Engineer: What is the target?

Analyst: It is a head-tail adaptor protein from Blastococcus, or possibly one domain of it.

Engineer: And the site? The binder is a 93-residue minibinder, and these are the sequences.

Target: MRVPSQLLRQHVQVRDRTEDLGDGPGYGTSRRVRCRLDWRTQLVRTSSGEDITVVGTMLIRPETSLAAGAEVTIDGDARTVVDVVPIFGPGAKLAGRTGLIQ

Starting binder: GFLKILIEKAYKYVLKKLGLKDKEYDIEEAQKSGKKYTFSEDDVEKIKKILKNDLGLSEENVEIVVFFIILMYNQYSYFYKDFYKKFILEIYQ

Predicted starting complex, target first:
Amino acid sequence: MRVPSQLLRQHVQVRDRTEDLGDGPGYGTSRRVRCRLDWRTQLVRTSSGEDITVVGTMLIRPETSLAAGAEVTIDGDARTVVDVVPIFGPGAKLAGRTGLIQ
Amino acid sequence: GFLKILIEKAYKYVLKKLGLKDKEYDIEEAQKSGKKYTFSEDDVEKIKKILKNDLGLSEENVEIVVFFIILMYNQYSYFYKDFYKKFILEIYQ
């Protein structure tokens, strides 16, 4: 079982954080990520079990590349993915992931 | 309206048939315990049969509702419950 494609009707631009090799933090090439946004302030639990307040979440397919530290741009506003939380289906198989956005 | 009520009843009905508690009443305890529940393949097939046979859902809608049941029950936070409600309203016009 995987996240149904009918849920994933939105796209956002994502840039991965690159390693700081002495000239400060940077970002990689922008890519378009298919997702479902829930853009509202809400209390969520991180993968470490900490409760945090976020400004939105993005539901993605399990194979979609997304990592904490990535920049997400929505309507010209740049935000940070602070965590990526798994959604497990039957047999503990990864069914999807949720990006937490601050 | 009729579709929203049906979908809320489907979630609660399925939990009852499987002997699972609605986690809404123990949200703080579930969050502190870090409890995770993973449905087996057999559990998923039971859910699909309940949705088809008892509630008459189409094959396509069964797959969507099964995903929501898993998402809602394995939630790590309160927002998955609200997400379920919003998703159901958007899918069923």
């Amino acid at each position: 079982m995987r996240v149904p494609s009918q849920l994933l009707r939105q796209h956002v631009q994502v840039r991965d954080r690159t390693e700081d090799l002495g000239d400060g933090p940077g970002y990689g090439t922008s890519r378009r990520v298919r997702c479902r946004l829930d853009w509202r302030t809400q209390l969520v639990r991180t993968s470490s079990g900490e409760d945090i307040t976020v400004v939105g979440t993005m539901l993605i397919r399990p194979e979609t590349s997304l990592a904490a530290g990535a920049e997400v741009t929505i309507d010209g506003d740049a935000r940070t993915v602070v965590d990526v939380v798994p959604i497990f289906g039957p047999g503990a198989k990864l069914a999807g992931r949720t990006g937490l956005i601050q | 309206g009729f579709l929203k009520i049906l979908i809320e009843k489907a979630y609660k009905y399925v939990l009852k048939k499987l002997g699972l508690k609605d986690k809404e009443y123990d949200i703080e305890e579930a969050q502190k315990s870090g409890k995770k529940y993973t449905f087996s393949e057999d559990d998923v097939e039971k859910i699909k049969k309940i949705l088809k046979n008892d509630l008459g859902l189409s094959e396509e809608n069964v797959e969507i509702v099964v995903f929501f049941i898993i998402l809602m029950y394995n939630q790590y936070s309160y927002f998955y419950k609200d997400f379920y409600k919003k998703f159901i309203l958007e899918i069923y016009q």

Analyst: The site is mostly strands, with adjoining loops and a little helix, and mixes hydrophobic and charged side chains. Every structure and outcome here is computed rather than measured, however plausible it sounds.

Engineer: The first step edits the binder with Phe83Met. What is the consequence for binding?

Analyst: Enhanced binding is predicted. The starting design has no reliable placement on the target, whereas Met83, in helix 5, now rests against the target's Arg36. A flexible side chain may fit there more easily than a rigid ring. This becomes the parent sequence, the best so far and the base for further edits.

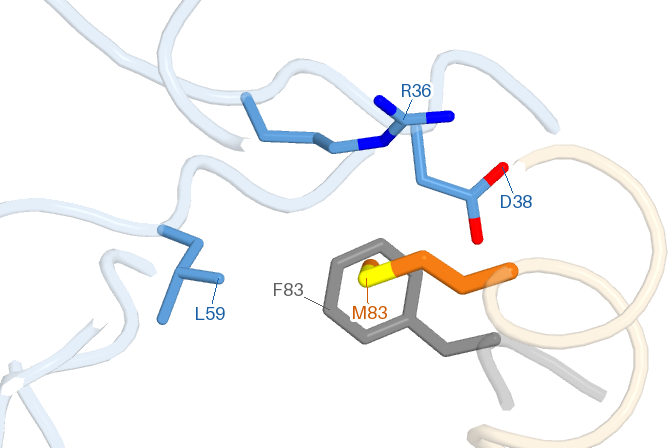
Phe83Met near the target's Arg36, Asp38 and Leu59, with the old side chain gray, the new one orange and target residues blue. Throughout, dashed lines are the polar contacts of just the one model drawn; the text counts only contacts that most of the models share.

Engineer: Up, down or flat after Phe39Tyr and Glu63Asp?

Analyst: Flat, as predicted, so the parent sequence stays. Loop residue 39 goes from grazing the target's Gly89, Pro90 and Gly91 to leaning on Pro90, while residue 63 in helix 4 still just brushes its Pro4. The binder's Gln75 loses a hydrogen bond, perhaps cancelling any gain.

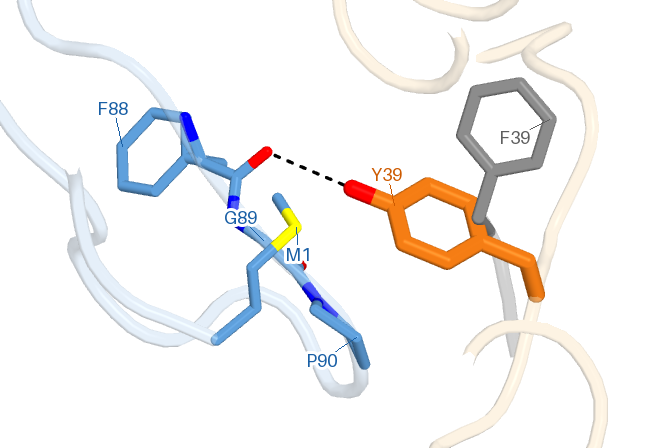
Phe39Tyr beside the target's Phe88, Gly89 and Pro90.

Engineer: How would the binder fare with Gln31Tyr and Asp82Asn?

Analyst: Likely worse than the parent sequence. Tyr31, in helix 2, makes fuller contact with the target's Arg45. Neutralising loop residue 82 removes a repulsion from the target's Asp38, but also a salt bridge to its Arg40, which may be the greater cost.

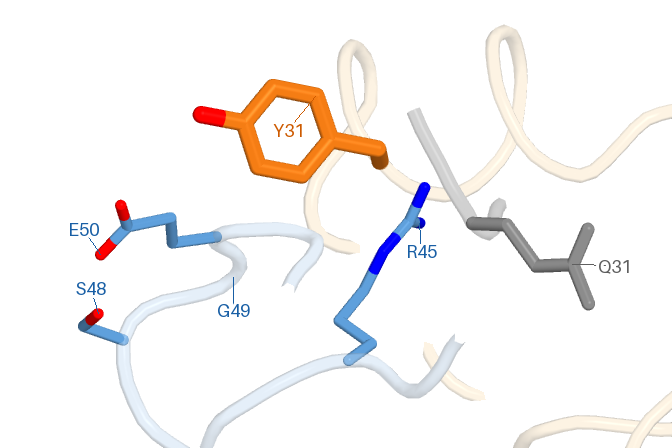
Gln31Tyr near the target's Arg45, Ser48 and Glu50.

Engineer: What is your verdict on Gln31Glu and Phe79Gln?

Analyst: Favourable; predicted binding goes up, and both enter the parent sequence. The contacts don't explain why. Residue 31 loses its faint touch on the target's Arg45. Loop residue 79 gives up a backbone hydrogen bond to the target's Arg40 and close contact with Gln42, Val44 and Thr57, and now only skims that strand region.

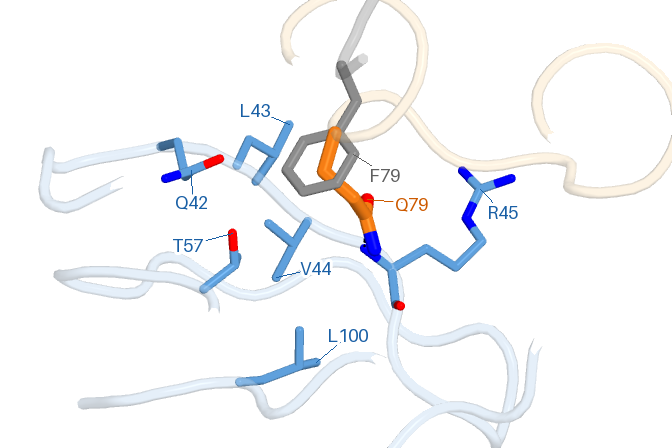
Phe79Gln beside the target's Gln42, Leu43, Val44 and Thr57.

Engineer: What do Glu60Asp and Phe67Val do to binding?

Analyst: They greatly reduce it in the prediction, leaving no dependable placement. Both sit in helix 4. Glu60 only grazes the target's Gln6, but Phe67 nestles among its first four residues, Leu7 and Leu59. Valine probably cannot fill that space, though the edits are not separated.

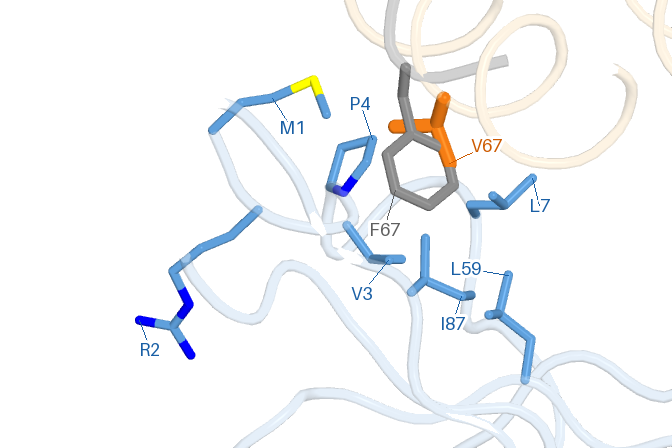
Phe67Val among the target's Met1, Val3, Pro4, Leu7 and Leu59.

Engineer: Which way does binding move with Gly34Pro and Gln79Leu?

Analyst: Sharply up, by prediction, and both join the parent sequence. Leu79 restores the backbone hydrogen bond to the target's Arg40 and lies against its Val44. Pro34, replacing a glycine with no lasting contact, brushes the target's Phe88 and may stiffen its own loop. The binder's Thr38, Val66 and Asn74 gain contacts, though Asp82 loses its salt bridge. Either edit could be responsible.

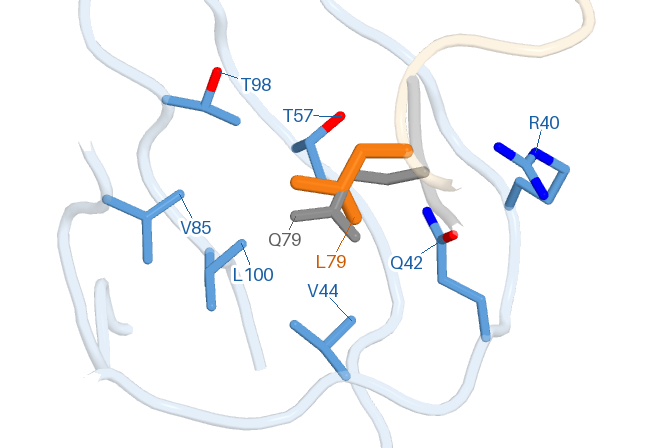
Gln79Leu near the target's Arg40, Val44 and Leu100.

Engineer: Suppose the binder carries Phe87Ile and Glu90Asp?

Analyst: It likely fares far worse. In helix 5, residue 87 keeps the target's Leu7 but trades Gln6 and Arg9 for Arg36. The shorter Asp90 still pairs with that Arg36, but its salt bridge to Arg9 gives way to a backbone hydrogen bond. The binder's Met83 also loses contacts, suggesting a less well seated helix.

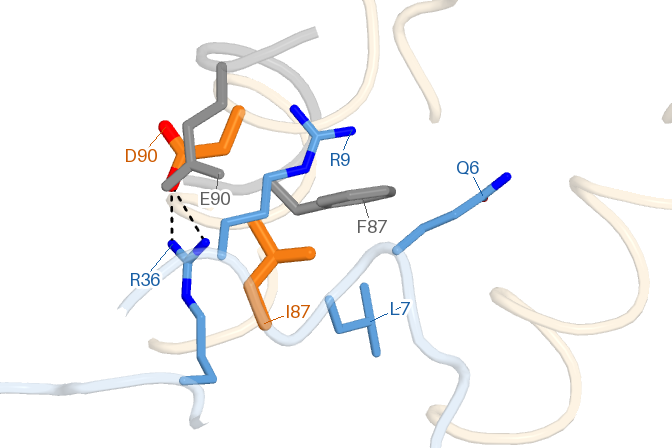
Phe87Ile and Glu90Asp facing the target's Gln6, Leu7, Arg9 and Arg36.

Engineer: How do you judge Asn74Gln?

Analyst: Unfavourable; expected binding goes down. This loop residue keeps its contact with the target's Ile87 and its hydrogen bond to the Phe88 backbone. But the binder shifts, and its Phe39 loses a backbone hydrogen bond with the target's Gly91. The extra methylene may upset the spacing.

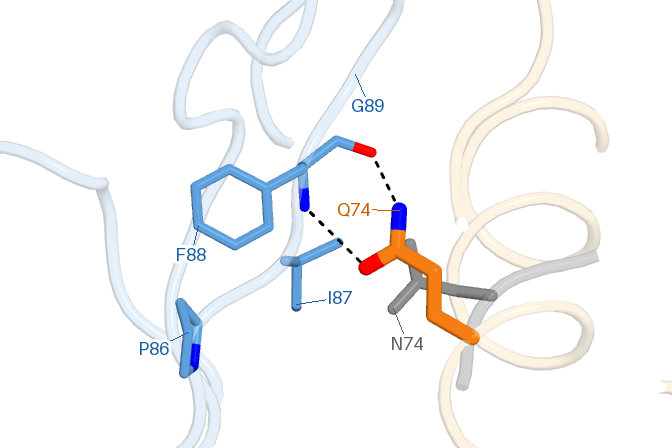
Asn74Gln beside the target's Ile87 and Phe88.

Engineer: Can you summarise the effect of Glu31Lys and Tyr76Asn?

Analyst: Much reduced binding is predicted. In this parent sequence, Glu31 reaches the target's Arg45 and the Gly49 backbone; lysine pairs with the target's Asp83 instead. In the binder's loop, Tyr76 hydrogen-bonds to the Arg45 backbone and covers the target's Val85, while asparagine holds neither. The binder's Tyr78 loses contacts too, suggesting the loop loosens.

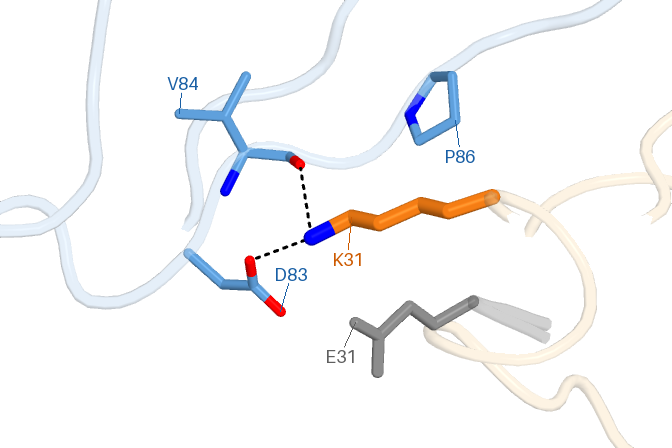
Glu31Lys near the target's Asp83, Val84 and Pro86, with the old binder overlaid on the new pose.

Engineer: Up, down or flat for Glu31Pro and Asn74Ser?

Analyst: Down, in the model. Neither new residue keeps a lasting contact, so Glu31's hold on the target's Arg45 and Gly49 goes, along with Asn74's on Ile87 and Phe88. Proline may disturb helix 2, and serine may be too short.

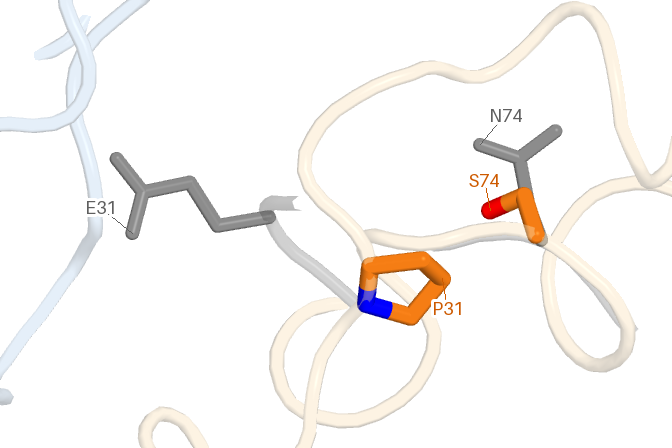
Glu31Pro and Asn74Ser, with the old binder overlaid on the new pose and no target residue near enough to draw.

Engineer: How would Tyr76Met with Tyr80Phe compare?

Analyst: Likely worse than the parent sequence. Met76 loses the hydrogen bond to the target's Arg45 backbone and only skims Val85 and Pro86. Phe80, in the same loop, still lies against the target's Ile87 and Thr98 but cannot hydrogen-bond to Thr98. These tyrosines seem to offer more than hydrophobic bulk.

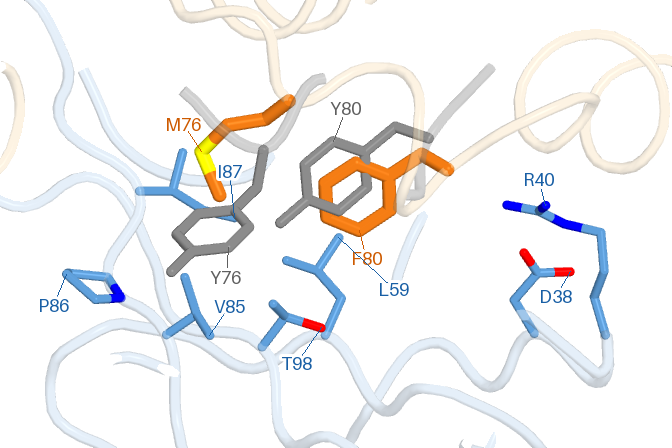
Tyr80Phe and Tyr76Met near the target's Val85, Pro86, Ile87 and Thr98.

Engineer: What verdict does Val44Met get?

Analyst: Favourable; predicted binding rises, and the parent sequence takes it on. The binder's residue 44, in helix 3, rests on the target's Pro90 before and after. Elsewhere, the binder's Phe67 gains the target's Leu59, its Ile70 gains Gly89, and its Lys86 escapes repulsion from Arg40. The longer side chain may help indirectly, by adjusting how the helices sit.

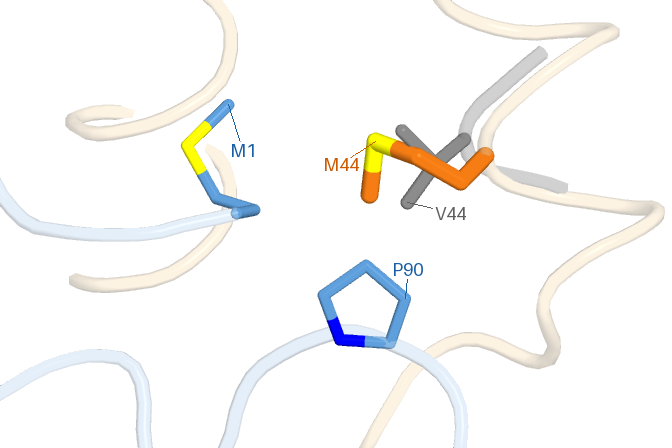
Val44Met near the target's Met1 and Pro90.

Engineer: What follows from Thr38Ser and Asn74Gln?

Analyst: Much weaker predicted binding. Without its methyl group, loop residue 38 keeps the target's Phe88 but loses Ala92. Gln74 hydrogen-bonds to the Phe88 backbone, where asparagine now makes only light contact. Yet the binder shifts again, and its Lys35 leaves both Phe88 and Ala92, so the local gain apparently costs the wider fit.

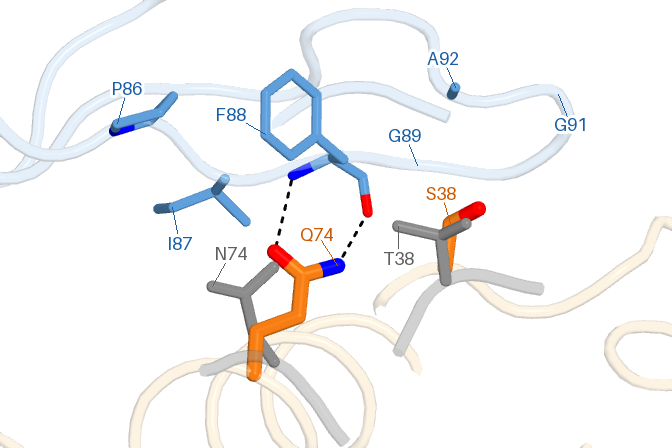
Thr38Ser and Asn74Gln around the target's Phe88, Gly89 and Ala92.

Engineer: Where does binding go after Glu41Asp and Tyr78Glu?

Analyst: Far down, the prediction says. In helix 3, the shorter Asp41 loses the salt bridge to the target's Lys93 and most contact with Pro90. Loop residue Tyr78 covers the target's Val44 and hydrogen-bonds with Arg40 and Arg45, whereas glutamate merely brushes Arg40. Both losses plausibly matter.

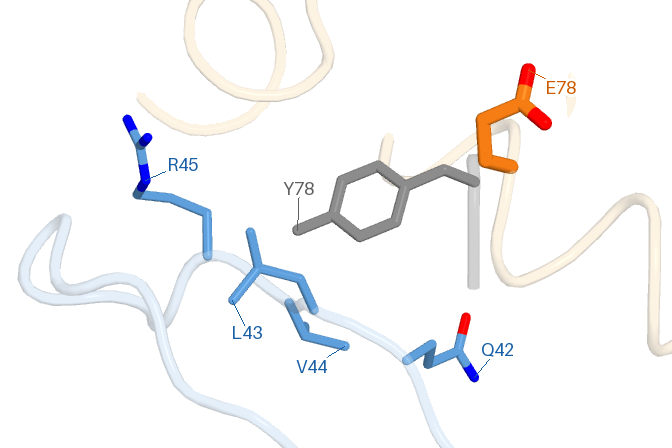
Tyr78Glu beside the target's Gln42, Val44 and Arg45.

Engineer: Were the binder to carry Glu31Pro and Phe87Tyr, how would it do?

Analyst: Likely far worse. Pro31 has a backbone hydrogen bond to the target's Arg45, but cannot replace the salt bridge Glu31 now makes there. Tyr87 keeps the target's Leu7 but exchanges Gln6 for Arg36, perhaps to accommodate its hydroxyl. The binder's Lys35 and Thr38 also lose contacts.

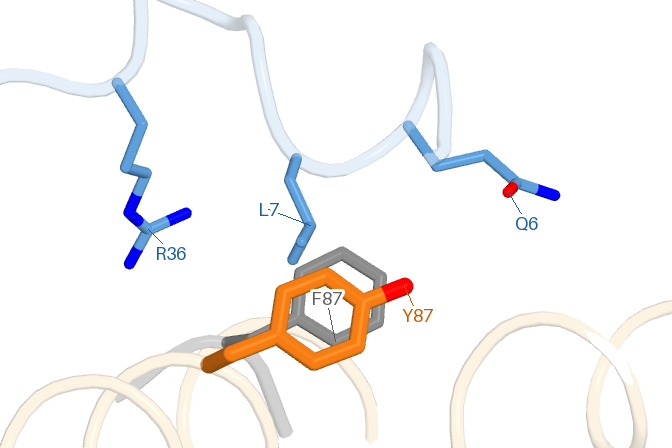
Phe87Tyr near the target's Gln6, Leu7 and Arg36.

Engineer: And your verdict on Tyr78Asp?

Analyst: Unfavourable; modelled binding falls. The backbone hydrogen bond to the target's Arg40 survives, but the contact with Val44 and the bond to the Arg45 backbone go. As with glutamate, an acid seems a poor substitute for the ring, despite the nearby arginines.

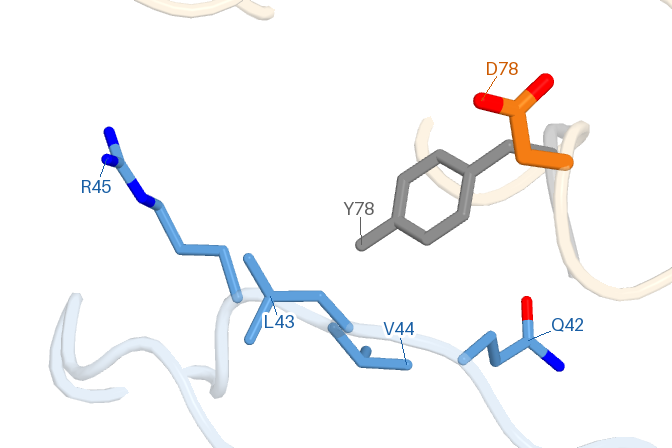
Tyr78Asp beside the target's Gln42, Val44 and Arg45.

Engineer: What is the consequence of Ser40Leu?

Analyst: Greatly reduced binding is expected. The binder's Ser40, in a loop, only grazes the target's Pro90 and Gly91, and leucine makes no lasting contact. The binder's Lys35, Val66 and Phe67 lose contacts as well, so the bulk may distort the loop leading into helix 3.

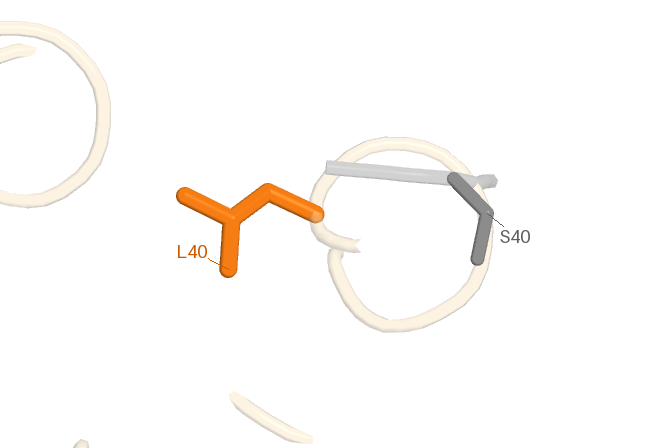
Ser40Leu, with the old binder overlaid on the new pose and no target residue near enough to draw.

Engineer: Up, down or flat with Phe87Leu and Ile91Arg?

Analyst: Down, as computed. Leu87 keeps the target's Leu7 but swaps Gln6 for Arg36, like the other replacements there. Residue 91, also in helix 5, still just brushes the target's Arg9, though arginine brings a like charge. The binder's Glu31 salt bridge and Leu79 backbone bond disappear, and neither edit can be singled out.

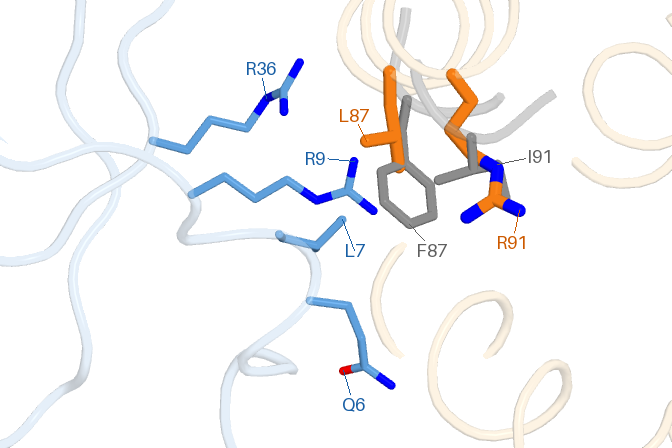
Phe87Leu and Ile91Arg facing the target's Gln6, Leu7, Arg9 and Arg36.

Engineer: How would it fare with Ser40Trp and Phe87Leu?

Analyst: Likely far worse, with no trustworthy placement left. Ser40's light touch on the target's Pro90 and Gly91 and Phe87's contact with Gln6 and Leu7 have no clear replacements. Given the Ser40Leu result, bulk at position 40 is a reasonable suspect.

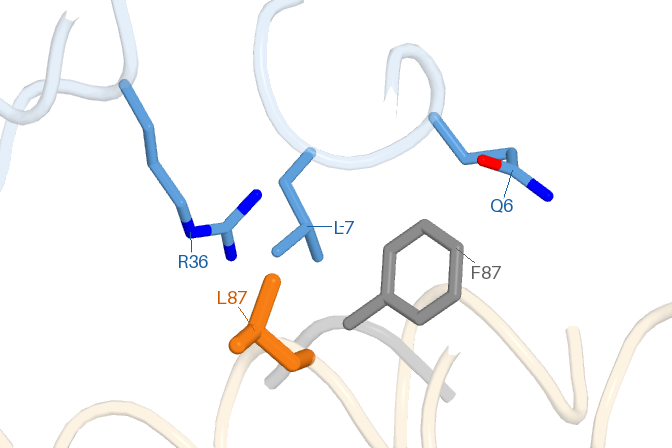
Phe87Leu near the target's Gln6, Leu7 and Arg36.

Engineer: Which design is best overall?

Analyst: The parent sequence carrying Gln31Glu, Gly34Pro, Val44Met, Phe79Leu by way of glutamine, and Phe83Met. It is predicted to bind far better than the start, with a confidently modelled interface.

Final binder: GFLKILIEKAYKYVLKKLGLKDKEYDIEEAEKSPKKYTFSEDDMEKIKKILKNDLGLSEENVEIVVFFIILMYNQYSYLYKDMYKKFILEIYQ

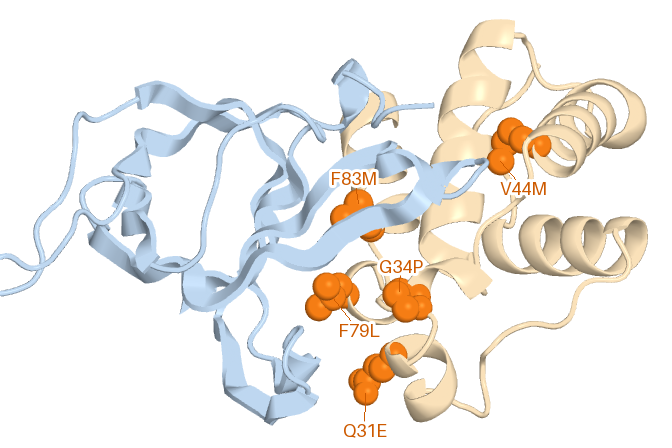
The whole final complex, with the target pale blue, the binder pale orange and side chains that differ from the start as orange spheres.

Engineer: So what does this target want from a binder?

Analyst: The predictions favour hydrophobic cover bordered by acids. The binder's Phe67 fills the patch around the target's Pro4, Leu7 and Leu59, with Phe87 against Gln6 and Leu7 and flexible Met83 against Arg36 and Leu59. The binder's Tyr76, Tyr78, Leu79 and Tyr80 cover the strands around the target's Val44, Val85, Ile87 and Thr98, adding hydrogen bonds. Its Lys35, Thr38 and Met44 enclose the target's turn from Phe88 to Ala92. Glutamates at binder positions 31, 41 and 90 reach the target's Arg45, Lys93, and Arg9 and Arg36, respectively.

The predictions argue against bulk at binder position 40, acids at 78 and lengthening Asn74. Shortening the glutamates at 41 and 90, or replacing Phe67, Tyr76, Tyr80 or Phe87, also looks risky, though that evidence comes only from paired edits.